Client: The target is a stress-response A/B barrel domain-containing protein from Thermothelomyces, possibly just one domain of it, and the binder is a nanobody.

Target sequence: MPVLQRDTLFKLAGGNKQDRDRLIEAYQVLAREARKDGKPYIADVEVRPLLDHKASQGYTLRARTSFASAEDMRYFDSECPAHKALKERVMSLGSVLAPPLVLVTELEESV

Starting nanobody: EVQLVESGGGVVQPGGSLRLSCVASRIDLKDYVMAWYRQTPGNQRDWLATIDEKGNTKYADSVKGRFTVSRDNAKNTVYLQMNSLRPEDTALYYCRDFFGGYWGQGTLVTVSS

The two are predicted to dock like this:
């Protein structure tokens, strides 16, 4: 069961739907291609458009990646070639101009 | 800890030019996507220009043709050359690693006669 959840929030200028769809596809590629020691290591990848809300501060897309350990997330952040390729694809999108926001939480069962 | 220091701001007349510098420590800028932003009081920081690790650049429409972003990896520095400055370019100017989380103090540019 995943222990860490990493959310990346994107602001897509003008709510650009074509770039949104391209970014969703890029995360699908990440989910298929990411490997650590030759094995898939990202426990879950979920990408959702965010509904327009006046308090959302302009964020339009949430990309969620989940990890079994802090070491797996460190590898994702610092070493994973598939994540580096994703970042390059992000930079090719015309509407991703603001820096993404990254939020990390630890997943525990409620009692 | 990564440190980014902006400099080169000042007072200039409309139509003038300035070159801003962004010097980094603790990282090797050649491996990073770098961006310039500016901010006026009470407003969000506006994106101006991006330069990736391969040297590809992008510009906001408001500055395209007037501003040029470049890098000198030997000096670990990114530059913003600002030409044909207008009063509306008056702002605090920031650089950052695009995917990082750090903002510096910025450098003030004032364009007035």
């Amino acid at each position: 069961m995943p222990v860490l959840q990493r959310d990346t929030l994107f602001k897509l200028a003008g709510g650009n739907k074509q770039d949104r769809d391209r970014l969703i596809e890029a995360y699908q590629v990440l989910a298929r291609e990411a490997r650590k020691d030759g094995k898939p290591y990202i426990a879950d990848v979920e990408v959702r458009p965010l509904l327009d809300h006046k308090a959302s501060q302009g964020y339009t897309l949430r990309a969620r990646t989940s990890f079994a350990s802090a070491e797996d997330m460190r590898y994702f952040d610092s070493e994973c070639p598939a994540h580096k390729a994703l970042k390059e694809r992000v930079m090719s999108l015309g509407s991703v101009l603001a820096p993404p926001l990254v939020l990390v939480t630890e997943l525990e069962e409620s009692v | 800890e990564v440190q980014l220091v902006e400099s080169g701001g000042g007072v200039v007349q409309p139509g003038g030019s300035l070159r801003l510098s962004c010097v980094a420590s603790r990282i090797d800028l050649k491996d990073y996507v770098m961006a310039w932003y500016r901010q006026t009081p009470g407003n969000q920081r506006d994106w101006l220009a991006t330069i990736d690790e391969k040297g590809n650049t992008k510009y906001a429409d408001s500055v395209k043709g007037r501003f040029t972003v470049s890098r000198d990896n030997a000096k670990n520095t990114v530059y913003l050359q600002m030409n044909s400055l207008r009063p509306e370019d008056t702002a605090l100017y920031y650089c950052r690693d695009f995917f990082g989380g750090y903002w510096g103090q910025g450098t003030l540019v004032t364009v007035s006669s």

Where does the nanobody sit?

Consultant: Against a target helix bearing Lys87, Val90 and Met91, and the loop that follows, from Leu93 to Pro100. Numbering runs sequentially along each chain, without an antibody scheme. All structures and changes in binding here are predictions, not measurements. Each candidate is compared with the template, the best design so far.

Client: Is the F98I candidate a poorer binder than the starting template?

Consultant: Yes, it is predicted to be far poorer. The binder's Phe98, in CDR3, lies against the target's Met91 and the stretch from Val96 to Pro100. Isoleucine gives no reliable pose, perhaps because it cannot cover that surface as a flat ring does.

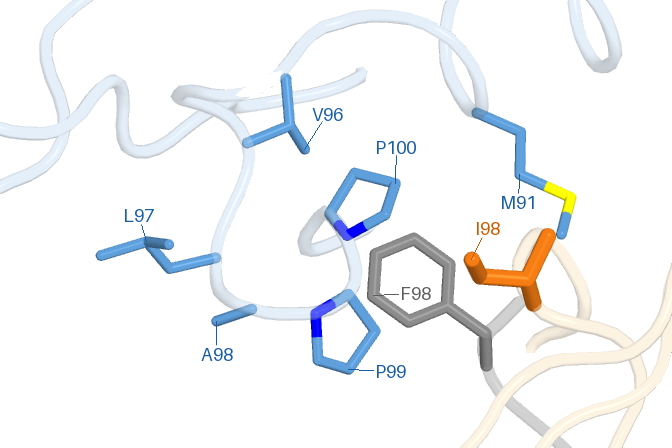
F98I beside the target's Met91 and Val96 to Pro100, with the old side chain gray, the new one orange and target residues blue. Here and below, any dashes link polar atoms that lie close in one sampled model; the text follows the consensus of the predictions, so the two can differ.

Client: Can you tell me whether K58Y weakens binding?

Consultant: It does, by prediction. The binder's Lys58, in CDR2, hydrogen-bonds to the target backbone at Met91 and Leu93. Tyrosine leaves the placement uncertain; its rigid ring probably cannot imitate a flexible amine reaching backbone carbonyls.

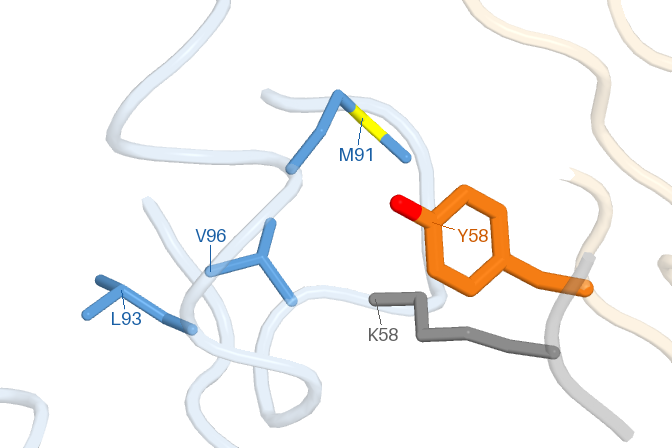
K58Y with the target's Met91, Leu93 and Val96.

Client: Does T50E help or hurt?

Consultant: It is expected to hurt badly. The binder's Thr50, in CDR2, only grazes the target's Met91, yet glutamate yields no dependable complex. A longer, charged side chain may be hard to bury there.

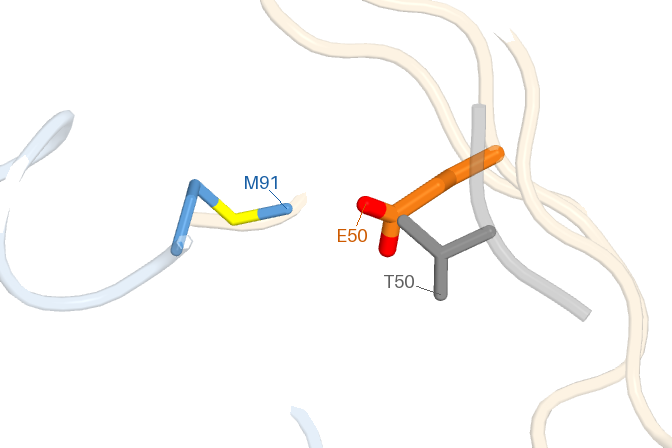
T50E with the target's Met91.

Client: Is E53M a poorer binder than the template?

Consultant: No, it is predicted to be better, and becomes the template. The binder's Glu53, in CDR2, has no stable contact, whereas methionine rests against the target's Glu88. Binder Thr50 also settles against target Met91. Removing a negative charge near Glu88 may matter as much as the added packing.

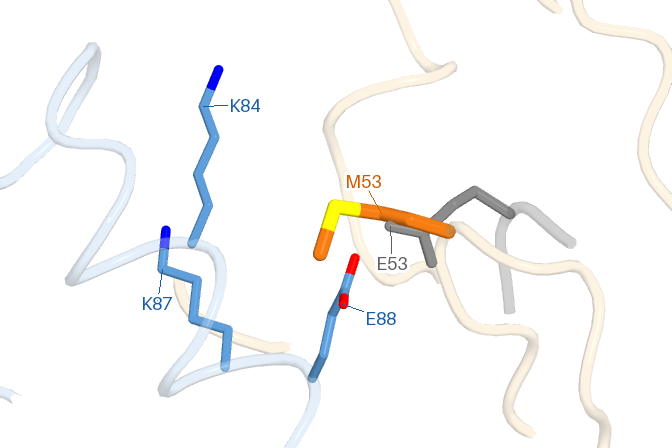
E53M with the target's Lys84, Lys87 and Glu88.

Client: I wonder whether V33D makes it weaker.

Consultant: Not weaker; far stronger in the prediction, so it joins E53M in the template. Binder position 33, in CDR1, touches the target's Met91 as either valine or aspartate, so that contact does not explain the gain. A shift in seating might: the binder's Ala35 now meets target Pro99, its Trp47 meets Ala98, and its Thr50 hydrogen-bonds to the Leu97 backbone. Meanwhile binder Thr50 leaves target Met91, and binder Phe99 leaves target Pro100.

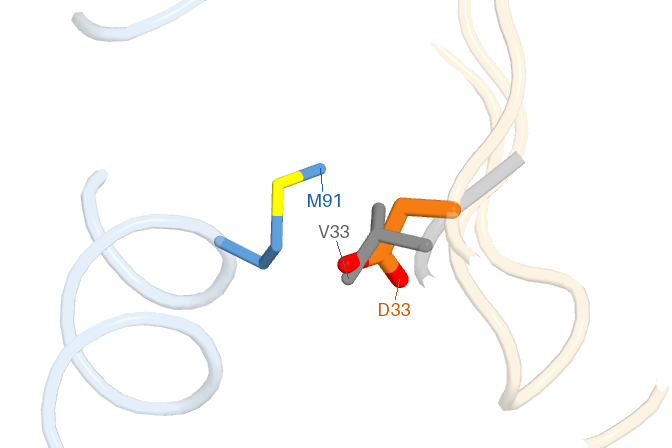
V33D with the target's Met91.

Client: Does A35Y help or hurt?

Consultant: It hurts greatly, as modelled. The binder's Ala35, in CDR1, sits against the target's Pro99, and tyrosine produces no trustworthy pose. There is probably too little room for a ring.

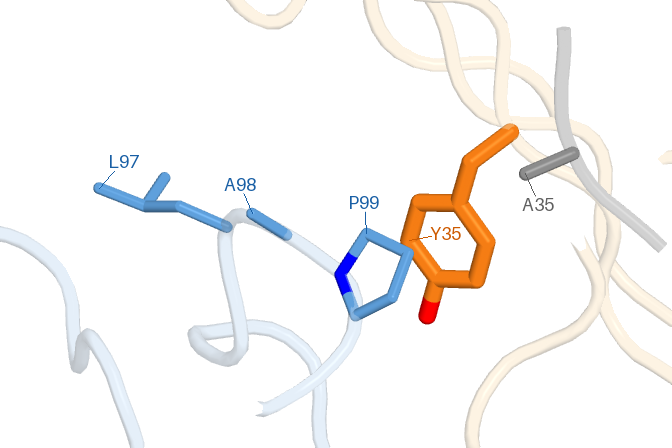
A35Y with the target's Leu97, Ala98 and Pro99.

Client: Is T50I poorer than the template?

Consultant: Yes, predicted binding is much poorer. Isoleucine packs against the target's Leu97 but lacks the hydroxyl to bond with its backbone. Binder Phe99 regains target Pro100, while the binder's Ala35, Trp47 and Met53 lose the target's Pro99, Ala98 and Glu88, respectively. Together with T50E, this suggests the position needs something both small and polar.

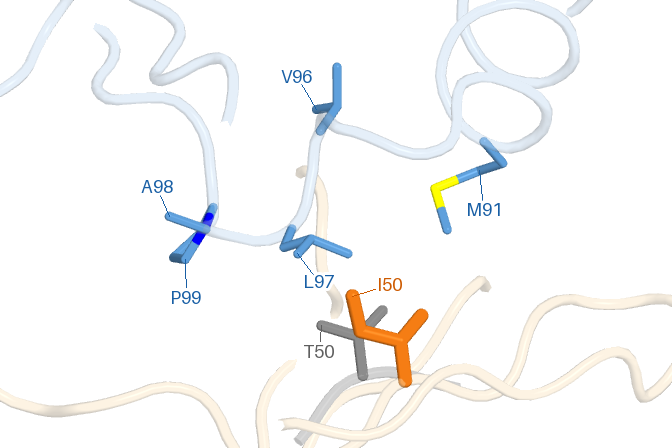
T50I with the target's Met91 and Val96 to Pro99.

Client: Can you say whether F98G weakens it?

Consultant: Yes, it is computed to be far weaker. In this template the binder's Phe98 contacts the target's Met91, Ala98, Pro99 and Pro100. Glycine removes the side chain, presumably leaving a hollow, and no convincing pose emerges.

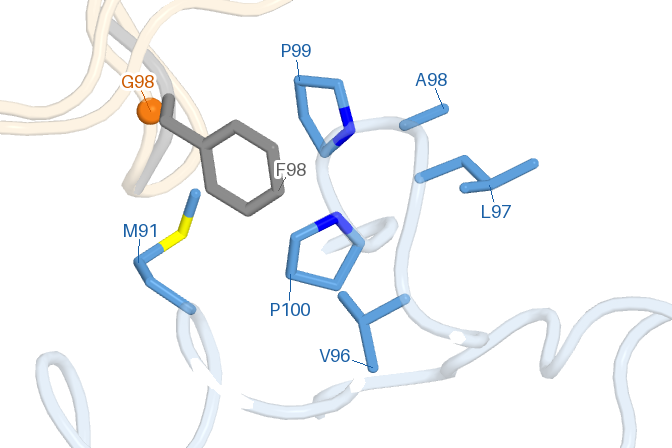
F98G, laid onto the earlier design's pose, with the target's Met91 and Val96 to Pro100.

Client: Does K58L help or hurt?

Consultant: It is predicted to hurt severely. The binder's Lys58 by now hydrogen-bonds to the target backbone at Met91, Leu93 and Val96, and leans on Leu97. Leucine offers nonpolar surface but no side-chain donor, which may be why its docking is uncertain.

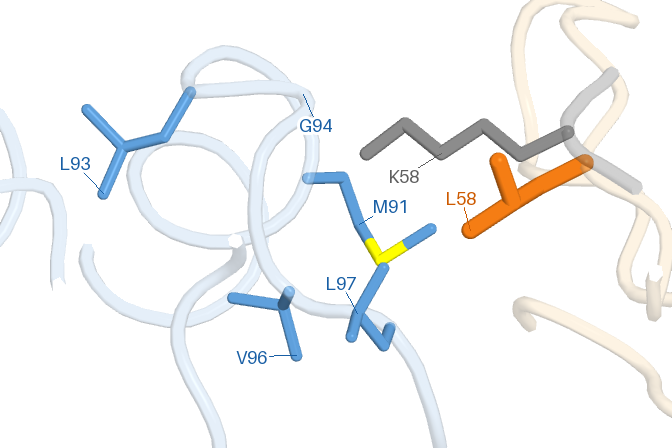
K58L with the target's Met91, Leu93, Gly94, Val96 and Leu97.

Client: Is F98L a poorer binder than the template?

Consultant: Yes, far poorer by prediction, with no reliable placement. Leucine keeps the hydrophobic character of the binder's Phe98, as isoleucine does, so the target's Met91 and prolines seem to call for the ring's size and shape too.

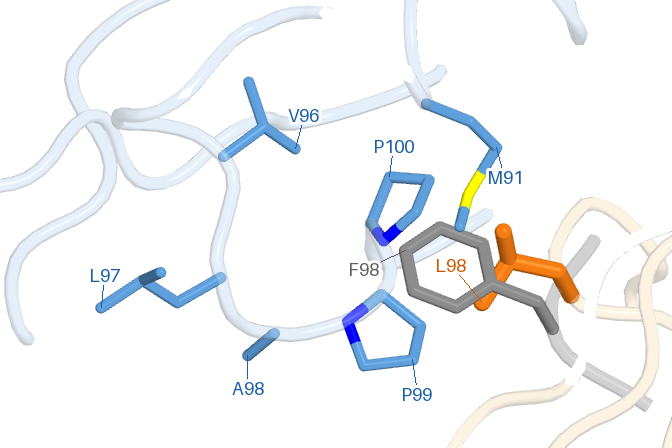
F98L with the target's Met91 and Val96 to Pro100.

Client: I wonder whether K58D makes it weaker.

Consultant: Much weaker, the prediction says, and the pose is unresolved. Aspartate is short and negative, a poor partner for the target's backbone carbonyls. Tyrosine, leucine and aspartate all lack the long reach and positive amine of the binder's Lys58, the likely common cause.

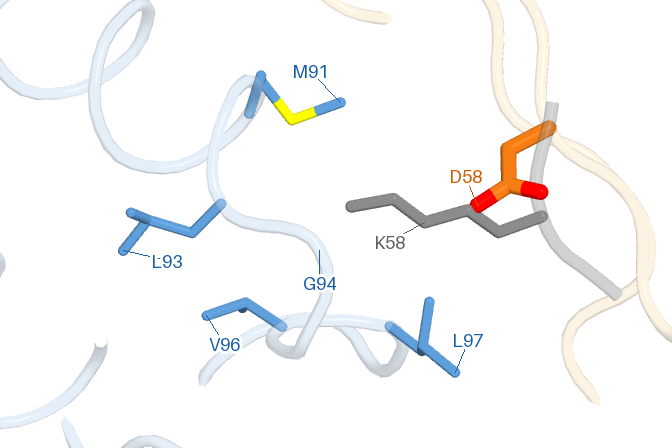
K58D with the target's Met91, Leu93, Gly94, Val96 and Leu97.

Client: Does R96F help or hurt?

Consultant: It is expected to hurt a great deal. The binder's Arg96, in CDR3, packs against the target's Pro99, while phenylalanine gives no credible arrangement. Rings often suit proline, so the contact alone does not explain this; arginine's flexibility or charge may matter.

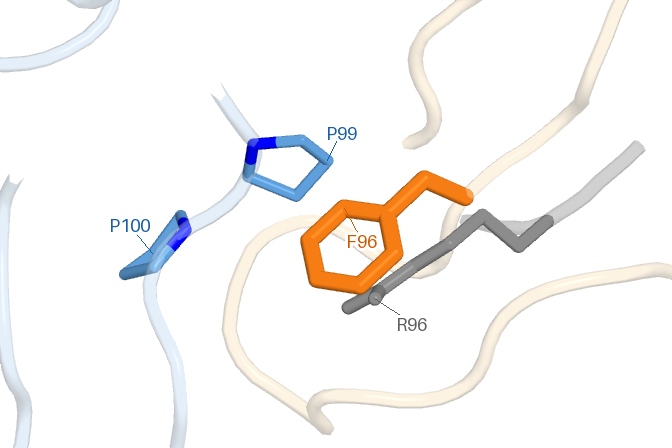
R96F with the target's Pro99 and Pro100.

Client: Is F99W poorer than the template?

Consultant: No, it is predicted to be better, and the swap enters the template. The binder's Phe99, in CDR3, lies against Lys87, Val90 and Met91 on the target helix. Tryptophan keeps these and also reaches the target's Pro100 and, on a strand, Phe10. The larger ring system apparently fills this mostly nonpolar recess more fully.

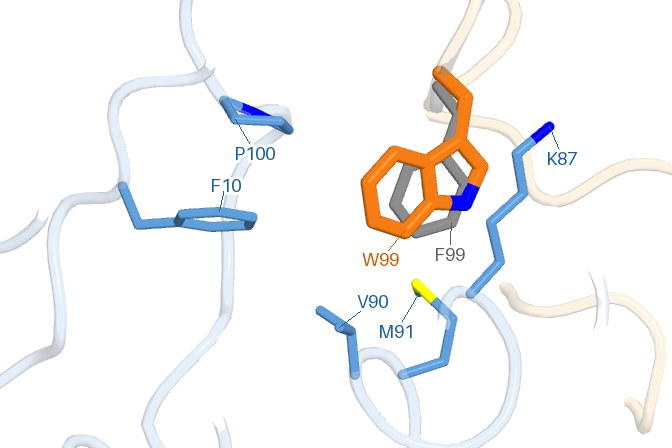
F99W with the target's Phe10, Lys87, Val90, Met91 and Pro100.

Client: Can you tell me whether D52A weakens binding?

Consultant: Not weaker, just about equivalent as modelled, so the template keeps Asp52. Either side chain at this CDR2 position touches the target's Met91, suggesting the carboxylate is dispensable. With alanine, binder Lys54 forms a salt bridge to target Glu88, binder Asn56 hydrogen-bonds to the Met91 backbone, and binder Lys58 packs against target Val96, all without a net predicted gain.

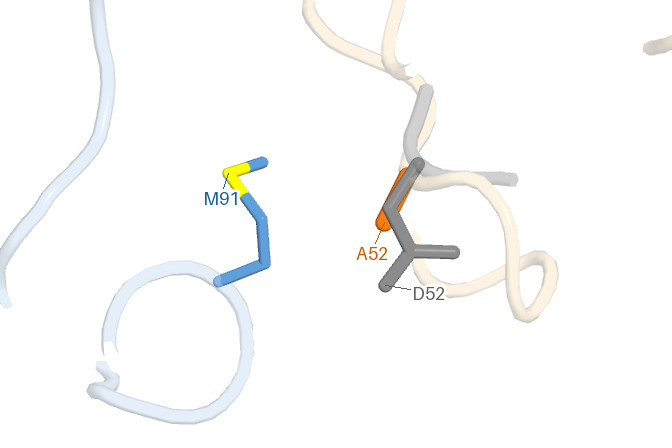
D52A with the target's Met91.

Client: Does D33I help or hurt?

Consultant: It hurts markedly in the prediction. The binder's Asp33 touches the target's Met91, and isoleucine leaves no dependable pose. Valine also does worse than aspartate here, so a branched hydrophobic residue may disturb the seating, despite the nonpolar neighbour.

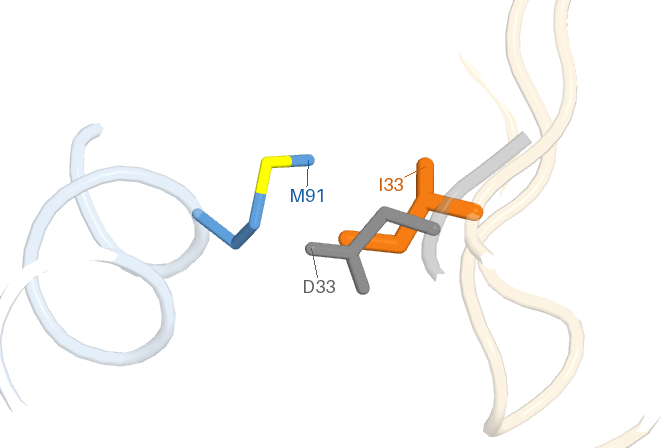
D33I with the target's Met91.

Client: Is W99Q a poorer binder than the template?

Consultant: Yes, it is computed to be far poorer, with an uncertain pose. The binder's Trp99 spans the target's Phe10, Lys87, Val90, Met91 and Pro100. Glutamine is narrower and polar, and probably cannot supply the surface that either aromatic residue offers.

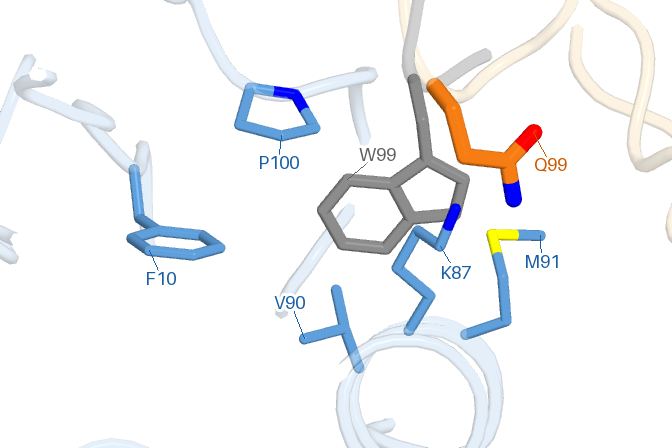
W99Q with the target's Phe10, Lys87, Val90, Met91 and Pro100.

Client: Which design is best overall?

Consultant: The one with V33D+E53M+F99W. It is predicted to bind far better than the start, with a confidently modelled interface.

Final nanobody: EVQLVESGGGVVQPGGSLRLSCVASRIDLKDYDMAWYRQTPGNQRDWLATIDMKGNTKYADSVKGRFTVSRDNAKNTVYLQMNSLRPEDTALYYCRDFWGGYWGQGTLVTVSS

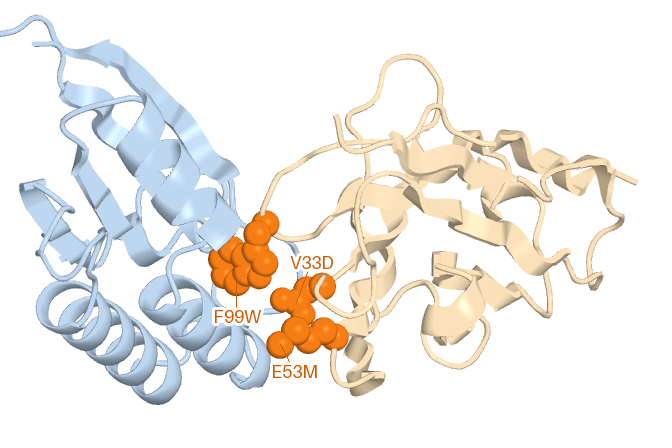
The whole final complex, with the target pale blue, the binder pale orange and the side chains that differ from the start as orange spheres.

Client: So what does this target want from a binder?

Consultant: The predictions favor aromatic cover for the target's Met91 and its surroundings: phenylalanine at binder position 98, against the prolines, and tryptophan at 99, reaching Phe10. They also favor hydrogen bonds to the target backbone, from the binder's long, positive Lys58 and its small, polar Thr50.

Around that core, they prefer aspartate at binder position 33, methionine over glutamate at 53, alanine at 35 and arginine at 96, while 52 accepts aspartate or alanine. The binder's framework residues Tyr37 and Trp47 also rest on the target loop, though no candidate tests them.

The swaps to avoid, on these predictions, are those that remove the rings at binder positions 98 or 99, replace Lys58, enlarge 35 or 50, put a branched hydrophobic residue at 33, or trade Arg96 for phenylalanine.